A minibinder against a clostridial VOC family protein

The starting design is a 65-residue helical minibinder that lays its second helix across strands and loops of its target, a VOC family protein from Clostridia.

Target sequence: MPNFIRGIAHTAYVVSDMKAALEFYEGALGFEKAFELSDDRGNPWIVYLGVGDDQFIELFYSAPGSEKAKGQIGANHLCLLTDNIEAAARHLRDGGYPLDAEISRGKDGNLQCWTHDPDGNRIEIMQLGEDSLQMKFIKSKKS

Starting design: KMDFEETAAQFSTPVRQNLFDSAIFLAVNVSDDPEKQIRSLAERNKFTDEEEELMLRYYRENYEQ

In silico complex, binder last:
């Protein structure tokens, strides 16, 4: 059987203070801001930091007016890379692991689908798109 | 607006509480059709009709305008 998962794509966090988070991840740890996404209303939504060749850290802004609730701030999901998302999805379904969200293309240009582990920990499975924002950043670093 | 922790506590296990959290996260951040996404997740993971309606009420009260 071919290996349909080839690594970790990113980890994601909801942060209470984006300035403080960037001071740590960008400033102290030396990761580079790759790009940002805005929500459908144009509000700040997600900051992507580049890690190595094709890995990222995603920092989500907390919702305006949200309280610092347990379970809403902190680690959010694990994302696993695949070179064939259709095969990965089929493998999960055949193994008895229904998808929580079907394959779709995200605003960053990647194909994604979602599942969970036996404890309900959220897992994204992602196939990098050649025209994705991550791929554009990766290519810009090599030029 | 409905409180997340109070609503989550109405789901019977920590796993189901995590799946409620995921239902809302995916509806808000991933899906173009949030209510369809919530219904699909709930049905695929065998939530009761009452649990599904609770998820939908939470979404509508906290994220719809």
């Amino acid at each position: 059987m071919p290996n349909f998962i080839r690594g970790i794509a990113h980890t994601a966090y909801v942060v209470s203070d984006m300035k403080a988070a960037l001071e740590f991840y960008e400033g102290a740890l030396g990761f580079e801001k790759a790009f940002e996404l805005s929500d459908d209303r144009g509000n700040p939504w997600i900051v992507y930091l580049g890690v190595g060749d094709d890995q990222f850290i995603e920092l989500f802004y907390s919702a305006p007016g949200s309280e610092k609730a347990k379970g809403q701030i902190g680690a959010n999901h694990l994302c696993l890379l695949t070179d064939n998302i259709e095969a990965a999805a089929r493998h999960l379904r055949d193994g008895g692991y229904p998808l929580d969200a079907e394959i779709s293309r995200g605003k960053d240009g990647n194909l994604q689908c979602w599942t969970h582990d036996p404890d309900g920990n959220r897992i994204e499975i992602m196939q990098l798109g050649e025209d994705s924002l991550q791929m554009k950043f990766i290519k810009s670093k090599k030029s | 607006k409905m409180d997340f922790e109070e609503t989550a506590a109405q789901f019977s296990t920590p796993v189901r509480q995590n799946l409620f959290d995921s239902a809302i996260f995916l509806a808000v951040n991933v899906s173009d059709d949030p209510e369809k996404q919530i219904r699909s997740l709930a049905e695929r993971n065998k939530f009761t009709d009452e649990e599904e309606e609770l998820m939908l009420r939470y979404y509508r009260e906290n994220y719809e305008q």

Along binder helix 2, Phe25 nestles among target Phe60, Asn76, Trp114 and Arg122, while Leu26 and Val30 also lean on that tryptophan and Leu19 meets target His116. Binder Asn18, Ser22 and Asn29 hydrogen-bond to the target's Asp119 backbone, Arg122 and Trp45, respectively. Helix 3 follows the target loop from Leu99 to Glu102, and helix 1 reaches target Lys70. All structures and binding outcomes here are computed, and none has been checked by experiment.

Step 1. Benchmarked against the starting design, E5Q+L41F ranks higher for predicted binding. Gln5, on helix 1, keeps the glutamate's hydrogen bond to the target's Lys70 backbone, and Phe41, on helix 3, rests against target Asp100 as the leucine did. Elsewhere, binder Asp21 gains a salt bridge with target Arg122, and binder Tyr58 a hydrogen bond to target Gln72. Neither mutation can be credited alone, and both go forward in the current lead.

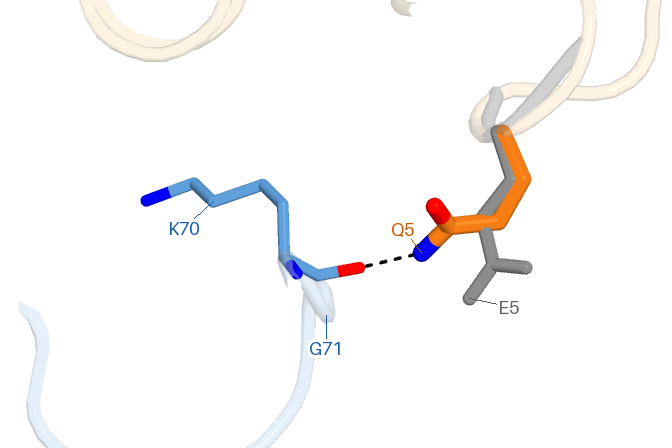
E5Q near target Lys70 and Gly71, with the old binder laid onto the new pose; the old side chain is gray, the new one orange and target residues blue. The close-ups each come from a single predicted structure, whose polar contacts are dashed; the text counts only contacts that most of the models share.

Step 2. With F25S, the binder is predicted to hold the target less firmly than the current lead does. The ring spans target Asn76, Trp114 and Arg122, whereas serine only grazes the arginine, and the hydrogen bonds from binder Gln5 and Tyr58 disappear. A small polar side chain probably leaves this broad patch uncovered, so Phe25 stays.

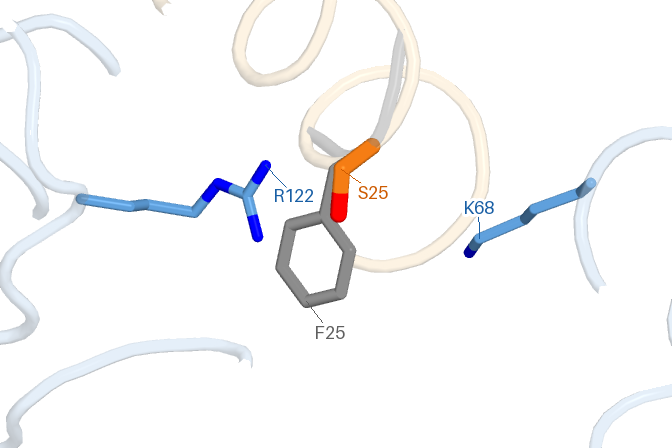
F25S with target Lys68 and Arg122, the old binder superposed on the new pose.

Step 3. In the F41N variant, modelled recognition of the target is poorer than in the current lead. Asparagine trades the ring's packing against target Asp100 for a hydrogen bond to that residue's backbone. An amide must give up water to make such a bond, which may be why it fails to repay the lost packing. Phe41 is kept.

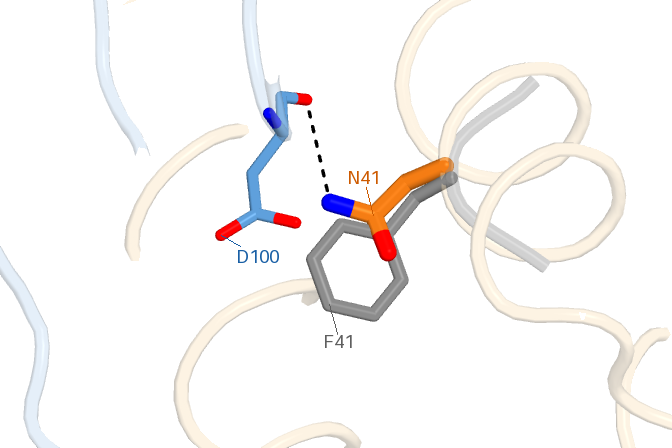
F41N beside target Asp100.

Step 4. Set against the current lead, S22A ranks lower for predicted binding. Alanine still touches target Arg122 but has no hydroxyl to hydrogen-bond with it, and binder Gln5 also loses its backbone bond. The guanidinium seems to prefer a polar partner at this point on helix 2, and Ser22 remains.

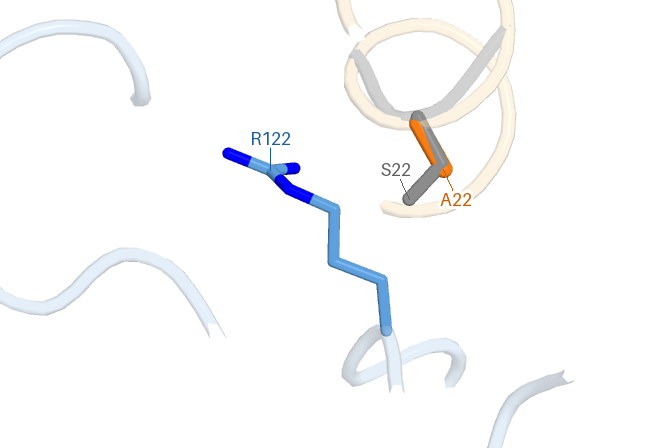
S22A beside target Arg122, the old binder laid onto the new pose.

Step 5. With L26V+V30L, the binder is expected to grip far less firmly. In the current lead, Leu26 covers target Asp100, Ala101 and Trp114, and Val30 meets the same tryptophan one turn along. The variant cannot be placed reliably, so its contacts are unknown. Both mutations preserve hydrophobicity, which suggests that shape matters here, though either could be responsible. Neither is kept.

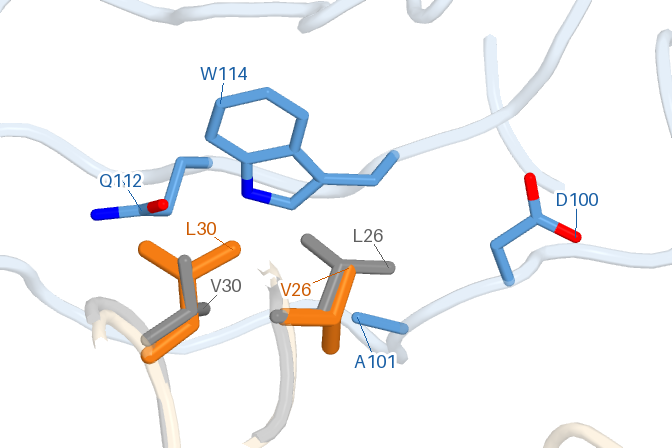
L26V+V30L laid onto the earlier design's pose, with target Asp100, Ala101, Gln112 and Trp114.

Step 6. In the L19F+F25E variant, predicted recognition is far poorer than in the current lead. No trustworthy binding geometry emerges. One mutation enlarges the leucine lying against target His116, and the other puts a carboxylate where a ring met target Asn76, Trp114 and Arg122. Burying that charge could be costly even with an arginine nearby, but this step cannot separate the effects. Both are dropped.

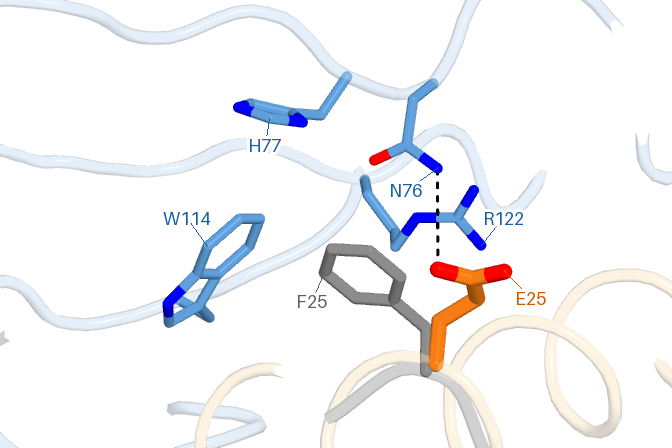
F25E among target Asn76, His77, Trp114 and Arg122.

Step 7. Compared with the current lead, F4I+L26N ranks lower for computed binding. Phe4, on helix 1, lies against target Lys70 and Gln72, while isoleucine merely brushes the glutamine. Asn26 scarcely reaches the target's Asp100, Ala101 and Trp114, which leucine covered. Binder Gln37 picks up contact with target Ala101, but binder Gln5 and Tyr58 lose their hydrogen bonds. Looser packing at either site could explain the result, and the lead stands.

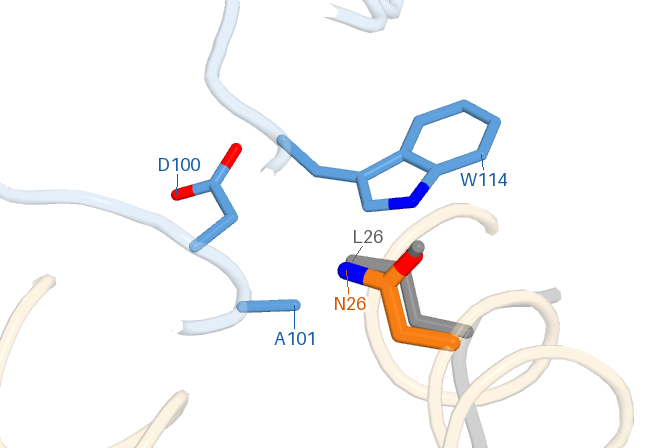
L26N with target Asp100, Ala101 and Trp114.

Step 8. With L19F alone, the modelled hold on the target is weaker. Leucine sits against target His116, but the variant's placement is too uncertain to say what the ring does there. Leu19 stays. The drop is smaller than in step 6, which suggests that F25E did additional harm in that pair.

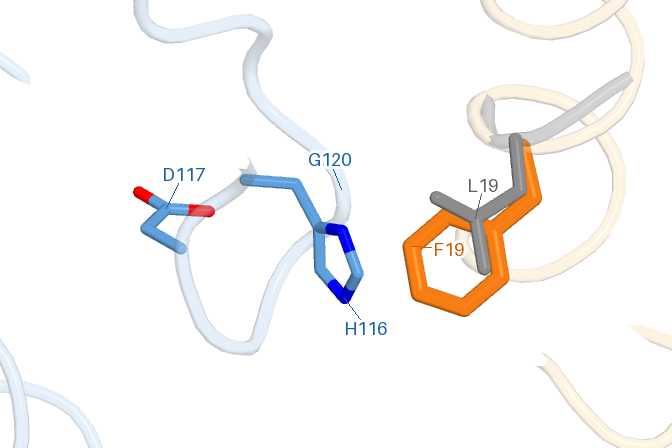
L19F near target His116, Asp117 and Gly120.

Step 9. In the V15E variant, predicted recognition is about equal to that of the current lead. Glutamate lies against target Asp119 as valine did, although binder Tyr58 loses its hydrogen bond. Neighbouring acids might be expected to repel, but this early in helix 2 the carboxylate can perhaps turn toward solvent. With nothing gained, Val15 is retained.

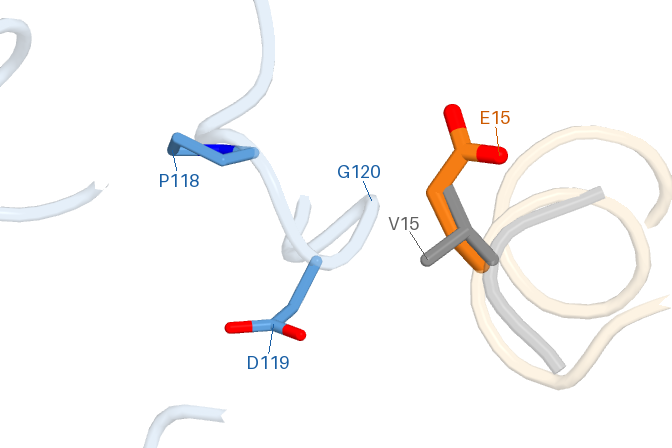
V15E beside target Pro118, Asp119 and Gly120.

Step 10. Benchmarked against the current lead, L26F+R44E ranks lower for predicted binding. Phe26 still meets target Asp100 and Trp114 but exchanges Ala101 for Arg122. On helix 3, Arg44 had a hydrogen bond to the target's Leu99 backbone and a salt bridge with its Glu102; glutamate only skims target Pro98 and Leu99. The bonds from binder Gln5 and Tyr58 go too. Charge reversal beside an acidic loop is a plausible cause, though not an isolated one, and the pair is discarded.

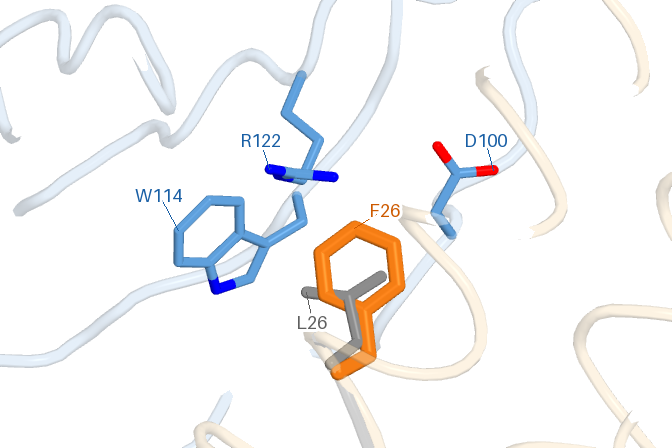
L26F with target Asp100, Trp114 and Arg122, the old binder superposed on the new pose.

Step 11. With A8K, the binder is predicted to hold the target far more firmly. Neither alanine nor lysine at this helix 1 position makes a persistent target contact, and binder Gln5 and Tyr58 actually lose their hydrogen bonds, so the contacts do not explain the gain. Longer-range electrostatics or a shift of helix 1 are only guesses. Lys8 joins Gln5 and Phe41 in the current lead.

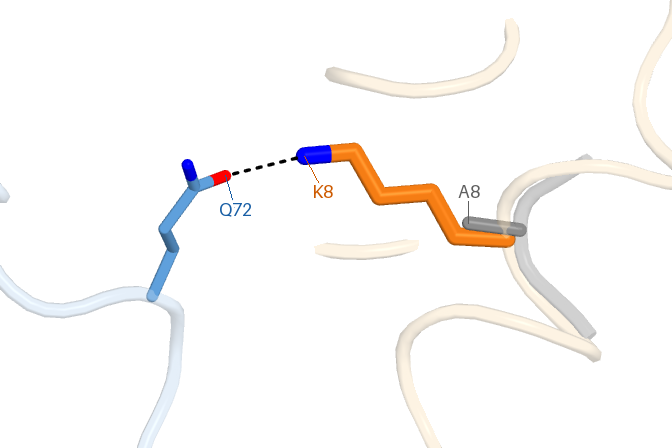
A8K near target Gln72, the old binder laid onto the new pose.

Step 12. In the Q37R+N45F variant, computed recognition is far poorer than in the current lead. The original helix 3 amides hydrogen-bond to target Asp100, Gln37 through the aspartate's backbone. Arg37 instead leans on target Ala101, Phe45 lies against target Pro98, Asp100 and His116, and binder Arg44 loses its packing with target Glu102. Covering the aspartate while removing its polar partners is probably expensive. Neither mutation goes forward.

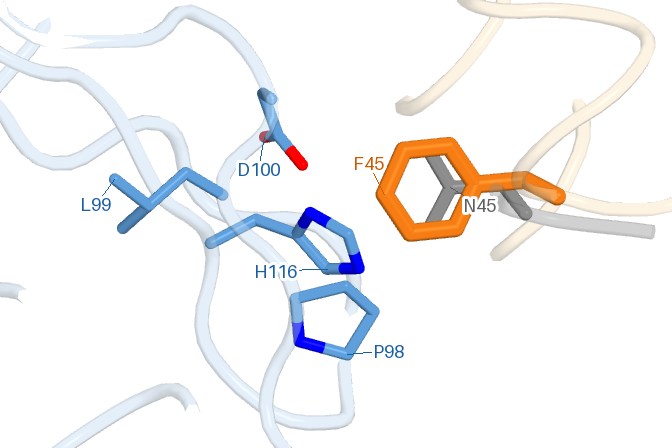
N45F among target Pro98, Leu99, Asp100 and His116.

Step 13. Against the current lead, L19F+D21S ranks lower for modelled binding. This time Phe19 can be placed, and it touches target His116 and Gly120 just as leucine does. Ser21, on helix 2, gives up the salt bridge with target Arg122 and only grazes that residue and Gln72. The missing charge pair may contribute, but L19F already fared worse alone, so the blame cannot be assigned. Both are left behind.

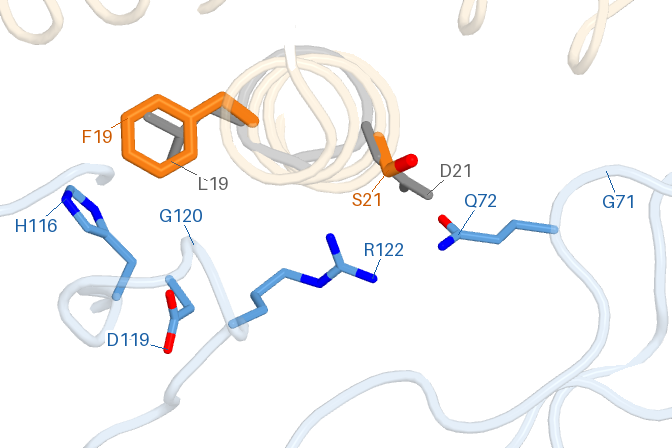
L19F+D21S with target Gly71, Gln72, His116, Asp119, Gly120 and Arg122.

Step 14. With V28E+N29D, the binder is expected to hold on about as firmly as the current lead. Position 28, late in helix 2, has no lasting target contact with either side chain. Asp29 stays against target Trp45 but loses the asparagine's hydrogen bond to it. That bond looks dispensable, unless the mutations offset each other. The lead is unchanged.

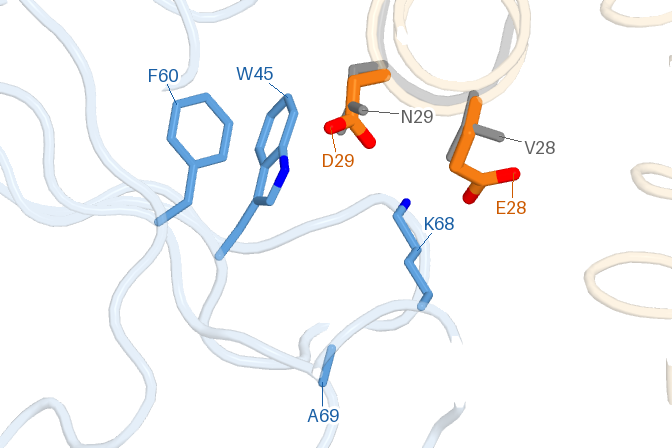
V28E+N29D with target Trp45, Phe60, Lys68 and Ala69.

Step 15. In the L19A+Q37N variant, predicted recognition falls far below that of the current lead. Alanine no longer reaches target His116 and Gly120, while Asn37 preserves the glutamine's hydrogen bond to the target's Asp100 backbone. The contacts point to a gap left at position 19, although the shorter amide at 37 may carry its own cost. Neither is adopted.

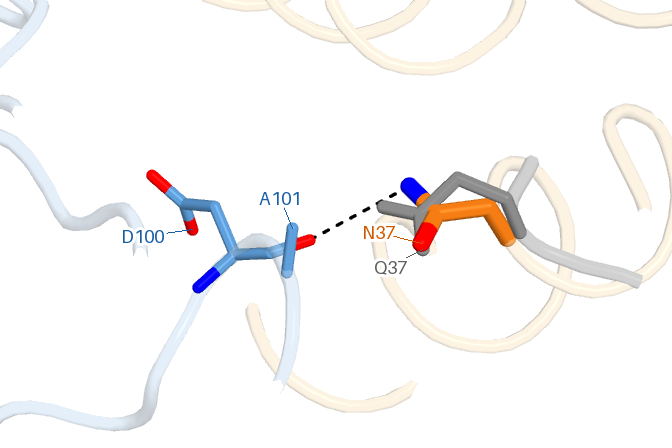
Q37N beside target Asp100 and Ala101.

Step 16. Relative to the current lead, K8Q+R44G ranks lower for computed binding. Gln8, like the lysine, has no stable target partner. Gly44 loses the arginine's bond to the target's Leu99 backbone and its salt bridge and packing with Glu102, leaving a faint touch on target Pro98. Glycine also tends to destabilize helices, but because position 8 mattered in step 11, either mutation could be at fault. Lys8 and Arg44 stay.

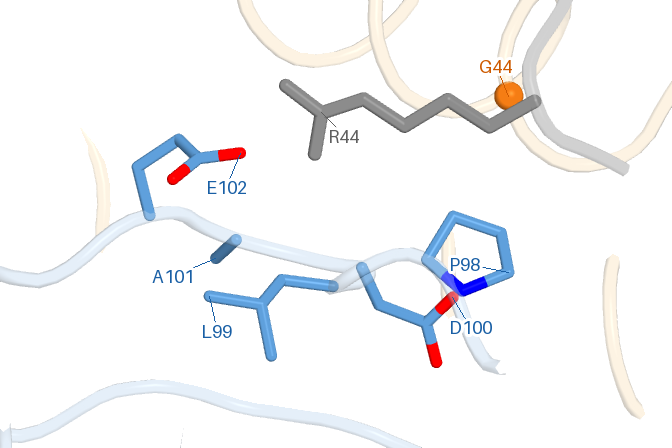
R44G alongside target Pro98, Leu99, Asp100, Ala101 and Glu102.

Step 17. With D21N+L26H, the predicted grip is far weaker. Neutral Asn21 loses the salt bridge and only brushes target Gly71, Gln72 and Arg122. His26 contacts target Asp100, Trp114 and Arg122 but leaves Ala101, and binder Val28 now meets target Lys68. Losing a charge pair while putting a polar ring in a leucine's place plausibly weakens the middle of helix 2's interface, and the current lead stands.

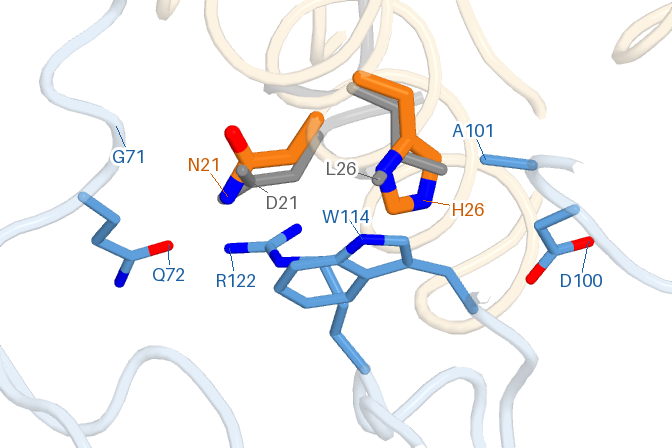
D21N+L26H with target Gly71, Gln72, Asp100, Ala101, Trp114 and Arg122.

Step 18. In the K1G+S40T variant, modelled recognition improves over the current lead. Neither the N-terminal residue nor position 40 on helix 3 engages the target steadily, before or after, and binder Arg44 loses packing against target Glu102 while keeping the salt bridge. The contacts offer no explanation, though an effect on the binder's own conformation is possible. Both mutations are carried forward.

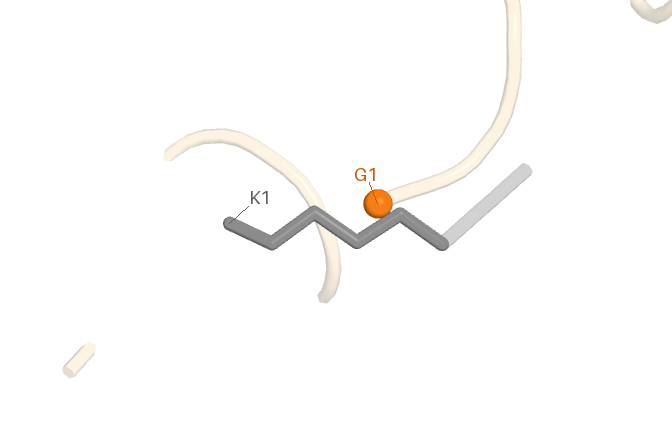
K1G, with no target residue close enough to be drawn.

Step 19. Benchmarked against the current lead, F25M ranks lower for predicted binding. Methionine keeps contact with target Trp114 and Arg122 but misses Phe60 and Asn76. Taken with the serine in step 2, this suggests that the site rewards the breadth of a flat ring as well as hydrophobicity. Phe25 is retained.

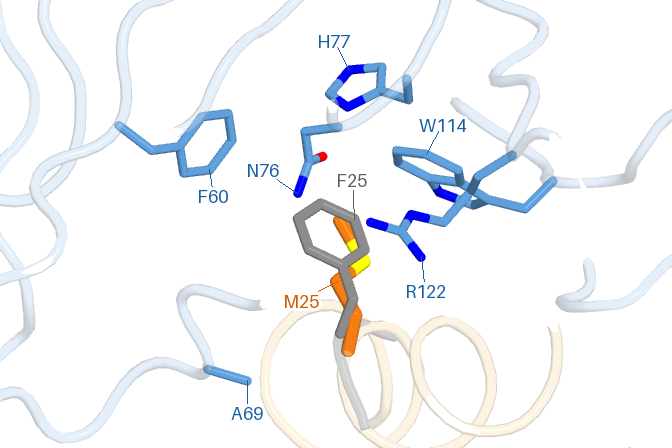
F25M among target Phe60, Ala69, Asn76, His77, Trp114 and Arg122.

The best design overall is that of step 18, which carries K1G+E5Q+A8K+S40T+L41F. It ranks far above the start for predicted binding, and its interface is modelled with confidence.

Final design: GMDFQETKAQFSTPVRQNLFDSAIFLAVNVSDDPEKQIRTFAERNKFTDEEEELMLRYYRENYEQ

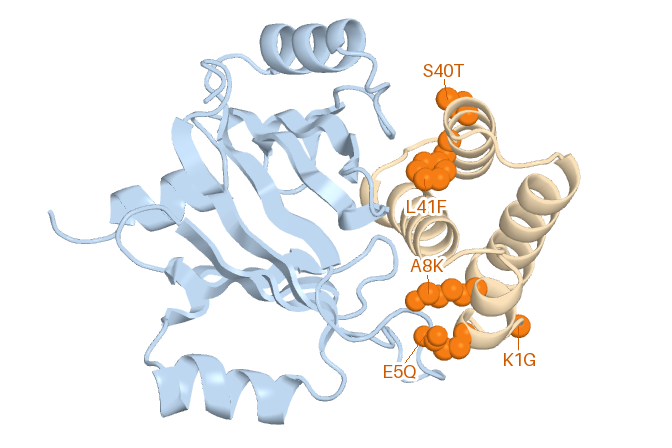
The whole final complex, with the target pale blue, the binder pale orange and side chains that differ from the start as orange spheres.

In this model, binder Gln5 and Lys8 hydrogen-bond to target Gln72, with binder Phe4 resting alongside, and Tyr63 on helix 4 bonds to the target's Lys70 backbone. The Lys8 bond is not evident in step 11, so it is at most a hint about that gain.

What the predictions favor against this target is a closely fitted hydrophobic centre on helix 2: phenylalanine at 25 for the patch around target Phe60 and Trp114, leucine at 19 against target His116, and probably leucine at 26 and valine at 30 beside the tryptophan. Target Arg122 is best served by a hydroxyl at binder position 22 and, judging from paired mutations, a carboxylate at 21. For the target's acidic loop, they favor phenylalanine over asparagine at binder position 41 and, again from pairs, amides at 37 and 45 and arginine at 44. Lysine at 8 is worth keeping, as are Gly1 and Thr40 together, while binder positions 15, 28 and 29 tolerate acids without benefit. The changes to avoid are shrinking, enlarging or adding polarity to the central hydrophobic side chains, and stripping target Arg122, Asp100 and Glu102 of their polar partners.